# Mutating an antibody Fv against bacterial chorismate mutase

Our target was a bacterial chorismate mutase: MAGVARVQAIRGATTAADNTAEAIREAVAELLDDLERRNPLIPDETISAVFTVTSDLDAVFPAAIARQRHHWESVALLDVQQMRVEGSLARCIRVLIHVNAPSPHCGIAHSYLRQAQHLRPDRSLSPPPGTAAAPPDPS

Our starting binder was an antibody Fv: VH: QVQLVQSGAEVKKPGSSVKVSCKASGYDFTIYSIHWVRQAPGQGLEWIGYIFLDTGNAEYNQNFKDKATITADESTNTAYMELSSLRSEDTAFYFCARILSTRSYWGQGTTVTVSS VL: DIQLTQSPSSLSASVGDRVTMSCKSSQSYNPRRSLSYYLAWYQQKPGKAPKLLIYWISNLQSGVPSRFSGSGSGTDFTLTISSLQPEDIATYYCHQYNRYDTFGGGTKLEIK

Predicted structure:
């Protein structure tokens, strides 16, 4: 149980206030800070990270922001445009991180910030019939 | 901006308990963790524990497991720390903080004084 | 379970001096999983909350004067002030975390 390394996945999501390099940088930095607090990352144990963005975000690559961080300069990174789904959350940035690590002390903890809080699996509820799901205000 | 506002100073007798609050506020509020840190008069900083407000998961310094209880109310973005069985040695300044790898935000501190 | 030992416990220097203080990290529960890159330095002035100066060993926080620098690796870390200013009077703490957070005992800096 404890002490055996295995591949595990860490998920995160947030929203940018608008489509600018500054807003995207702030959102990505905030998300990665929270992920690293929840899941202290070890360079030798971090395999890869994939960032996705919705099509309304194109001002800067999230991976470029991540690569400037101390831990992340050697991590394999990929930026991907998220498929367009009608009614989905706008200005959304997601990350999927794979690690090969011994069981963490608290298990894997995912991070869902700002308007992406509604994407949390433990808090995902279908709206009641007749209730319109509006995109969260990124304000 | 992110603000952490703590409840006011407390004067307590030995053997009693105290509950300090820490309310996080701000539009761009993404804080999901609150840490508690103690500083006795003339002493250094001592980490007590943390809680993630969104999950209620708390972790403690071993030295405080039987002294402190950290809880949260996500609906009000407020964390609480309760200290039980107070002794004069618990007299200290208590901070709440959000401590991340590249940023930290600290409350103003709450003085807890334990005297007869 | 990490212990941080700071030295010296107090330090007195003149304005303009180069000031160096040390933080040594103990062996962690799992020494193969080094968390040295989460090493930070905090400045605390009397009656105030601590202020983050340096994160990830050597990265200056926004708004921190360039006279501050951090260095080190493994278990040995250093905070340096290249030219001491009167406003640098404070106590300096190193900080590190994994599952638990740890602060060093502090180095109190005074000006002659």
């Amino acid at each position: 149980m404890a002490g055996v390394a295995r591949v595990q996945a860490i998920r995160g999501a947030t929203t940018a206030a608008d489509n600018t390099a500054e807003a995207i940088r702030e959102a990505v930095a905030e998300l990665l800070d929270d992920l690293e607090r929840r899941n202290p990352l070890i360079p030798d144990e971090t395999i890869s990270a994939v960032f996705t963005v919705t099509s309304d975000l194109d001002a800067v690559f999230p991976a470029a922001i991540a690569r400037q961080r101390h831990h992340w300069e050697s991590v394999a990174l990929l930026d991907v445009q998220q498929m367009r789904v009608e009614g989905s959350l706008a200005r959304c940035i997601r990350v999927l991180i794979h690690v090969n690590a011994p069981s963490p002390h608290c298990g894997i903890a995912h991070s869902y910030l700002r308007q992406a809080q509604h994407l949390r699996p433990d808090r995902s509820l279908s709206p009641p019939p007749g209730t319109a799901a509006a995109p969260p205000d990124p304000s | 901006q992110v603000q952490l506002v703590q409840s006011g100073a407390e004067v307590k007798k030995p053997g009693s308990s105290v509950k300090v609050s820490c309310k996080a506020s701000g539009y761009d509020f993404t804080i999901y963790s609150i840490h508690w840190v103690r500083q006795a008069p003339g002493q250094g900083l001592e980490w007590i524990g943390y809680i993630f407000l969104d999950t209620g998961n708390a972790e403690y310094n071993q030295n405080f497991k039987d002294k402190a209880t950290i809880t949260a109310d996500e609906s009000t973005n407020t964390a609480y720390m309760e200290l039980s069985s107070l002794r004069s040695e618990d007299t200290a300044f208590y901070f709440c903080a959000r401590i991340l790898s590249t940023r930290s935000y600290w409350g103003q501190g709450t003085t807890v004084t334990v005297s007869s | 379970d990490i212990q941080l030992t700071q030295s010296p416990s107090s330090l007195s220097a003149s304005v303009g001096d180069r000031v160096t203080m040390s933080c040594k990290s103990s062996q962690s529960y799992n020494p193969r999983r080094s968390l040295s890159y989460y090493l930070a330095w905090y400045q605390q002035k009397p009656g105030k909350a601590p202020k983050l100066l340096i994160y990830w060993i050597s990265n200056l926080q926004s708004g921190v004067p360039s006279r501050f620098s951090g260095s080190g690796s493994g278990t040995d870390f250093t905070l340096t002030i290249s030219s001491l200013q009167p406003e640098d009077i404070a106590t300096y703490y190193c900080h590190q975390y994994n599952r638990y957070d740890t602060f060093g005992g502090g180095t109190k800096l005074e000006i002659k």

The site combined a charged helical stretch, from Glu26 to Arg38, with patches around Pro43, His70 and Leu113 and the loop arginines Arg120 and Arg123. Binder residues carry HC for heavy chain or LC for light chain, numbered sequentially along each; unprefixed residues are the target's. Every structure and outcome here came from prediction, and none from the bench.

## Aspartate in place of HC Ser101

Aspartate in place of HC Ser101 sharply reduced predicted affinity. The serine, in CDR-H3, had hydrogen-bonded to Asp33. The candidate could not be placed reliably on the target, plausibly because one carboxylate now faced another.

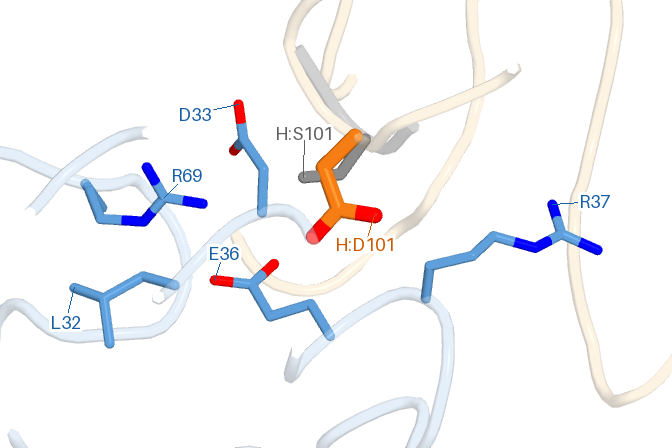
Aspartate in place of HC Ser101, overlaid on the earlier pose near Asp33 and Arg37, with the old side chain gray, the new one orange and target residues blue. In every panel, a dashed line is a polar contact in that particular model; the discussion ignores those that don't recur across predictions.

## Asparagine in place of HC Asp28, histidine in place of LC Tyr37

With asparagine in place of HC Asp28 and histidine in place of LC Tyr37, the modelled grip tightened. In CDR-H1, the aspartate had sat near the like-charged Glu26, whereas neutral asparagine hydrogen-bonded to Glu30. In CDR-L1, histidine kept the tyrosine's contacts with Pro43, His70 and His71 and added a hydrogen bond to the Leu41 backbone. Either could have helped, and both were carried forward as the running best.

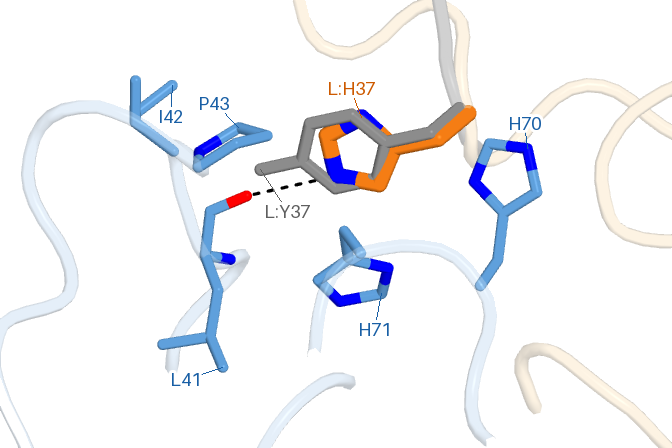
Histidine in place of LC Tyr37, with Leu41, Pro43, His70 and His71.

## Leucine in place of HC Ile99

Our calculations indicated that leucine in place of HC Ile99 disfavored complex formation. The isoleucine's backbone had hydrogen-bonded to Arg37, which leucine only grazed. HC His35 gained a hydrogen bond to Arg37, but HC Leu100 left that arginine and HC Arg98 lost its salt bridge to Asp34. Moving the side-chain branch may have reshaped CDR-H3.

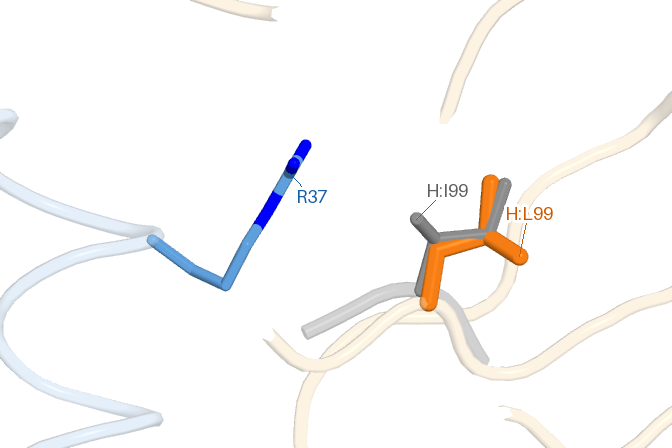
Leucine in place of HC Ile99, with Arg37.

## Leucine in place of HC Tyr32, arginine in place of HC Ser33

For leucine in place of HC Tyr32 with arginine in place of HC Ser33, computed binding was far weaker than for the running best. The tyrosine had rested against Leu113 and Gln117, hydrogen-bonding to the latter; the serine had no consistent partner. No dependable pose emerged, and we could not separate the two CDR-H1 mutations.

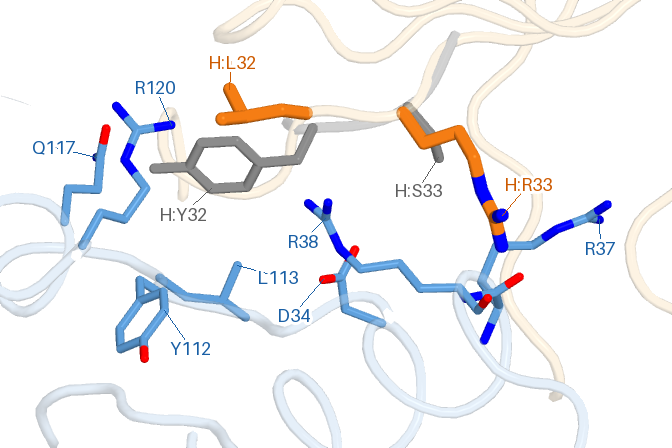
Leucine in place of HC Tyr32 and arginine in place of HC Ser33, overlaid on the earlier pose near Arg38, Leu113 and Gln117.

## Tryptophan in place of LC Asp101

Tryptophan in place of LC Asp101 greatly reduced predicted affinity. This CDR-L3 aspartate had formed a salt bridge with Arg37, while the bulky, uncharged indole found no lasting contact. The binder shifted, losing contacts with Glu26 and Ile42 too, which suggested that the charge pair helped anchor it.

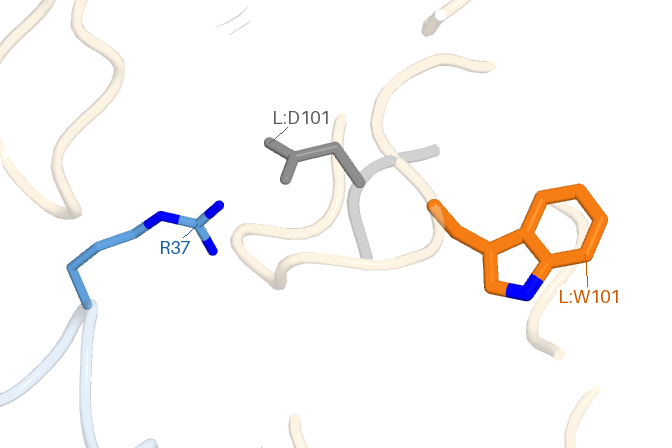
Tryptophan in place of LC Asp101, with Arg37.

## Tyrosine in place of HC Arg98

With tyrosine in place of HC Arg98, the modelled grip neither tightened nor loosened appreciably. A salt bridge to Asp34 gave way to a hydrogen bond to Glu30. As the pose moved, HC Tyr32 and HC Leu100 met Glu30 while HC Thr102 left Asp33, so gains and losses apparently balanced.

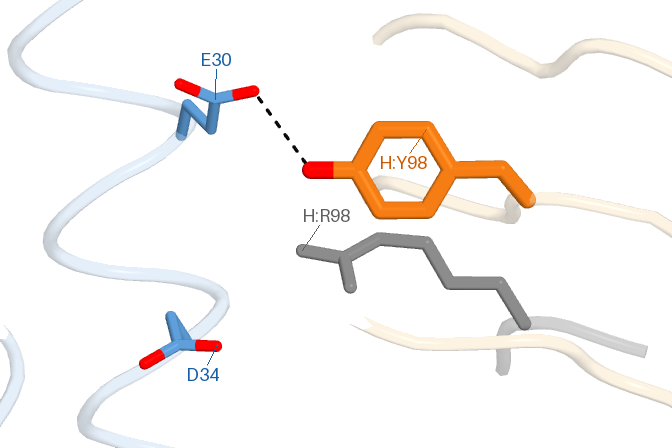
Tyrosine in place of HC Arg98, with Glu30 and Asp34.

## Glutamate in place of HC Asp54, leucine in place of HC Arg103

Calculations indicated that glutamate in place of HC Asp54, with leucine in place of HC Arg103, strongly disfavored complex formation. The CDR-H2 aspartate had paired with Arg38 and Arg120; in a different pose, the longer glutamate hydrogen-bonded to the Arg114 backbone instead. Leucine offered nothing for the arginine's lost salt bridge to Glu26. Either loss could have mattered.

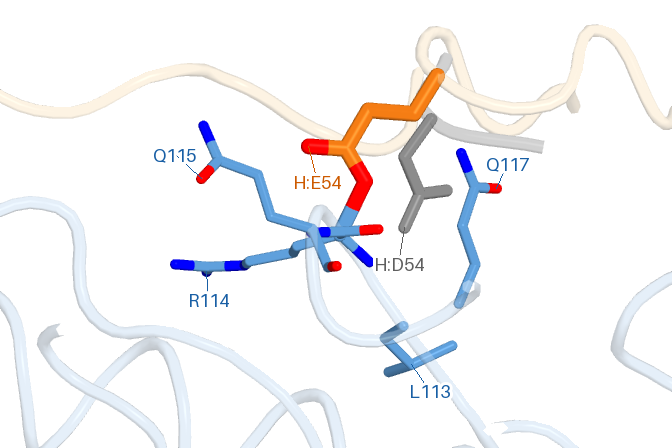
Glutamate in place of HC Asp54 near Arg114 and Gln115, with the old binder overlaid on the new pose.

## Asparagine in place of LC Arg99

For asparagine in place of LC Arg99, predicted binding weakened relative to the running best. The CDR-L3 arginine had only brushed Arg37, and asparagine made no persistent contact. HC His35 and HC Tyr50 actually gained contact with Arg37, so the contacts left this result unexplained.

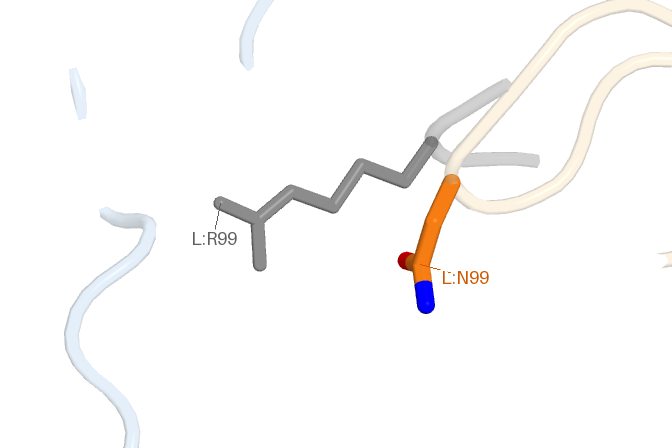
Asparagine in place of LC Arg99, with no target residue near enough to draw.

## Glutamine in place of LC Trp56

Glutamine in place of LC Trp56 reduced predicted affinity. The CDR-L2 indole had lain against Arg69 and His70, whereas glutamine merely skimmed Glu36, His70 and His71. A new hydrogen bond from HC Ser101 to Arg69 apparently could not make up for that broad aromatic face.

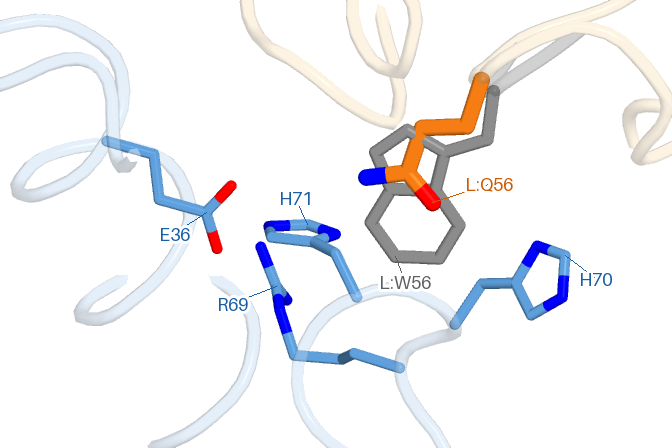
Glutamine in place of LC Trp56, with Glu36, Arg69, His70 and His71.

## Glycine in place of HC Tyr32, arginine in place of HC Ser101

With glycine in place of HC Tyr32 and arginine in place of HC Ser101, the modelled grip loosened drastically, and the candidate had no trustworthy pose. Glycine removed the side chain that met Leu113 and Gln117. Arginine complemented Asp33 in charge but may have been too large for the serine's niche. Neither could be blamed alone.

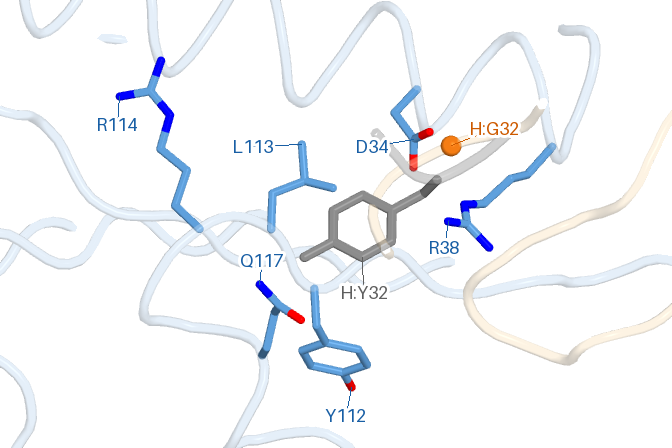
Glycine in place of HC Tyr32, overlaid on the earlier pose near Leu113 and Gln117.

## Proline in place of HC Tyr32

Our calculations indicated that proline in place of HC Tyr32 favored complex formation. Proline kept the Leu113 contact but gave up Gln117. The binder shifted: the HC Thr30 backbone bonded to Gln117, HC Phe29 met Arg114 and HC Tyr50 met Arg37, while CDR-H3 lost some contacts with Asp33, Asp34 and Arg37. Proline's rigid ring may have set CDR-H1 in a better-fitting shape. This candidate became the running best.

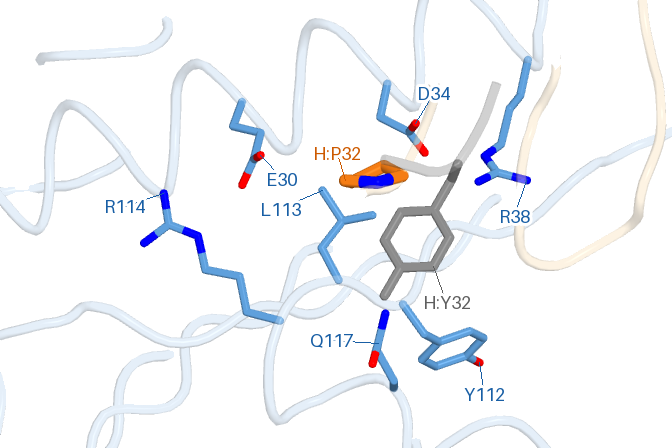
Proline in place of HC Tyr32, with Leu113, Arg114 and Gln117.

## Tyrosine in place of LC Pro31

For tyrosine in place of LC Pro31, computed binding was about level with the running best. The CDR-L1 proline had only lightly touched Ile42, Pro43 and Asp44, and tyrosine found no steady partner, so there was probably little to lose.

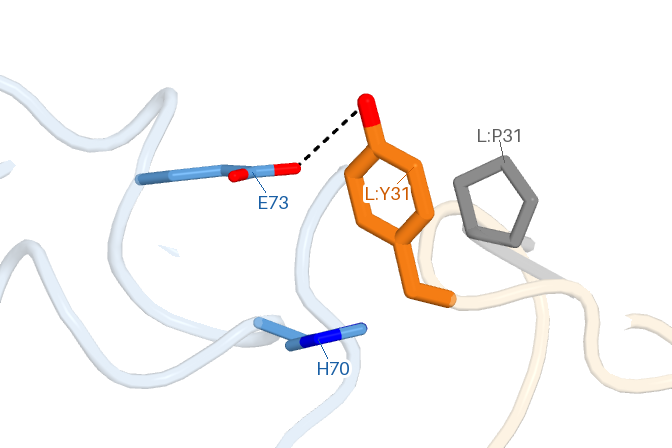
Tyrosine in place of LC Pro31, with His70 and Glu73 and the old binder overlaid on the new pose.

## Valine in place of HC Leu100

Valine in place of HC Leu100 was essentially neutral for predicted affinity. Like leucine, it leaned on Glu30, and it also met Ala29. A smaller hydrophobic side chain seemed sufficient, and a new hydrogen bond from LC Tyr38 to His71 brought no clear advantage.

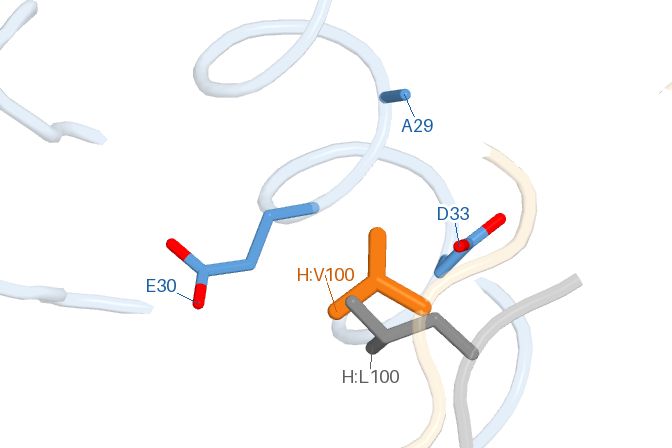
Valine in place of HC Leu100, with Ala29, Glu30 and Asp33.

## Glutamate in place of HC Tyr50, glutamate in place of LC Tyr29

With glutamate in place of both HC Tyr50 and LC Tyr29, the modelled grip scarcely changed. The CDR-H2 glutamate stayed against Arg37 and added a salt bridge, though LC Tyr97 lost its hydrogen bond there. The CDR-L1 glutamate gave up the tyrosine's contacts with Pro43 and His71. These effects may have cancelled.

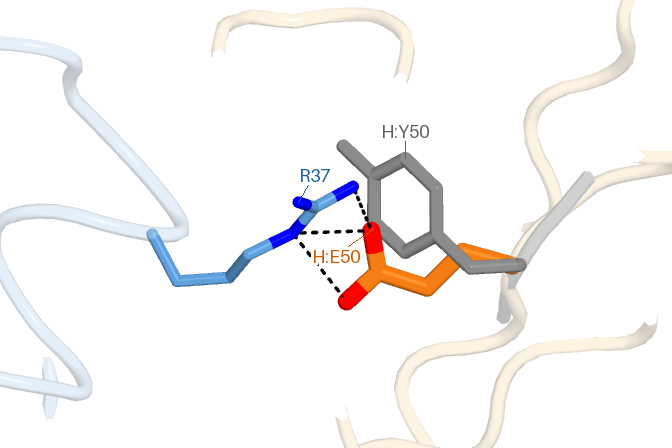
Glutamate in place of HC Tyr50 near Arg37, with the old binder overlaid on the new pose.

## Phenylalanine in place of HC Tyr50, serine in place of LC Tyr29

Calculations indicated that phenylalanine in place of HC Tyr50, with serine in place of LC Tyr29, was roughly neutral toward complex formation. Phenylalanine preserved the ring contact with Arg37, while serine let go of Pro43 and His71. Both the HC tyrosine's hydroxyl and the LC tyrosine's ring looked dispensable.

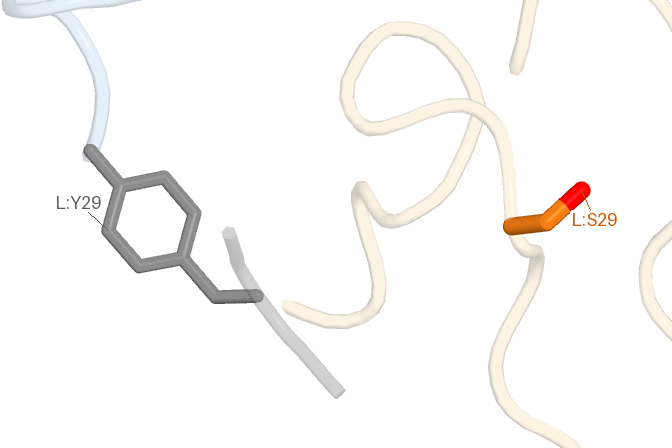
Serine in place of LC Tyr29, with the old binder overlaid on the new pose and no target residue near enough to draw.

## Tyrosine in place of HC Leu100

For tyrosine in place of HC Leu100, predicted binding was much like that of the running best. The larger side chain kept Glu30, reached Asp33 and hydrogen-bonded to Glu26. LC Tyr97 and LC Asn98, however, lost hydrogen bonds to Arg37, perhaps offsetting the gain.

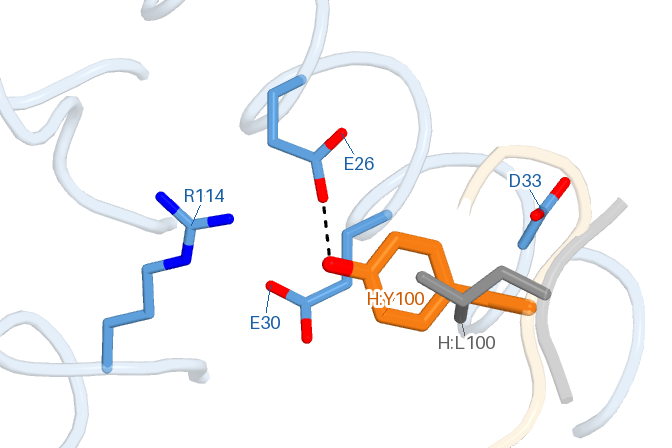
Tyrosine in place of HC Leu100, with Glu26, Glu30 and Asp33.

## Histidine in place of HC Thr30, tyrosine in place of LC Trp56

Histidine in place of HC Thr30, with tyrosine in place of LC Trp56, left predicted affinity about the same. Histidine kept the bond to Gln117, which needed only the backbone. Tyrosine stayed against Arg69, hydrogen-bonded to it and reached Gln68, consistent with an aromatic ring suiting this spot.

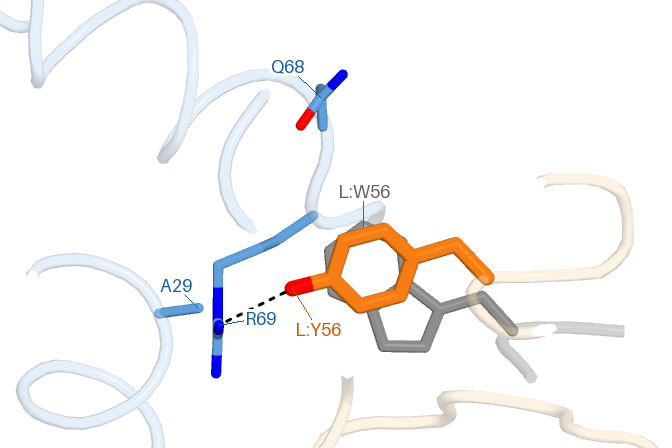
Tyrosine in place of LC Trp56, with Ala29, Gln68 and Arg69.

## What the predictions favored

The best design carried asparagine in place of HC Asp28, proline in place of HC Tyr32 and histidine in place of LC Tyr37. It had a confidently modelled interface and was predicted to bind far better than the start: VH: QVQLVQSGAEVKKPGSSVKVSCKASGYNFTIPSIHWVRQAPGQGLEWIGYIFLDTGNAEYNQNFKDKATITADESTNTAYMELSSLRSEDTAFYFCARILSTRSYWGQGTTVTVSS VL: DIQLTQSPSSLSASVGDRVTMSCKSSQSYNPRRSLSHYLAWYQQKPGKAPKLLIYWISNLQSGVPSRFSGSGSGTDFTLTISSLQPEDIATYYCHQYNRYDTFGGGTKLEIK

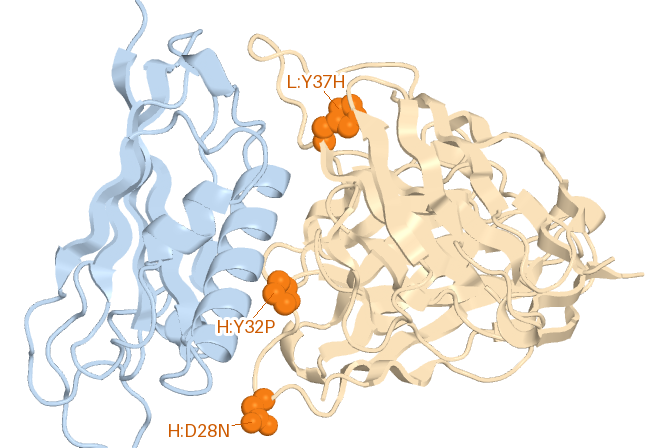
The final complex, with the target pale blue, the binder pale orange and the mutated side chains as orange spheres.

The predictions favored matching this site's charges. LC Asp101 paired with Arg37, HC Asp54 with Arg38 and Arg120, and HC Glu74 with Arg123, while HC Arg98 and HC Arg103 met Glu30 and Glu26. Arg37 was the hub, also flanked by HC Tyr50, HC Phe52 and LC Tyr97.

They also favored a small hydrogen-bonding residue at HC 101 facing Asp33, proline at HC 32 against Leu113, and an aromatic ring at LC 56 against Arg69. HC Asn28 and LC His37 helped as a pair, although neither remained a clear contact in the final model. HC 30, 50 and 100 and LC 29 and 31 tolerated the replacements tried.

The modelled results argued against placing an acid beside Asp33, removing the charge partner of Arg37, changing HC Asp54 and HC Arg103 together, and making even innocuous-looking swaps at HC Ile99 or LC Arg99.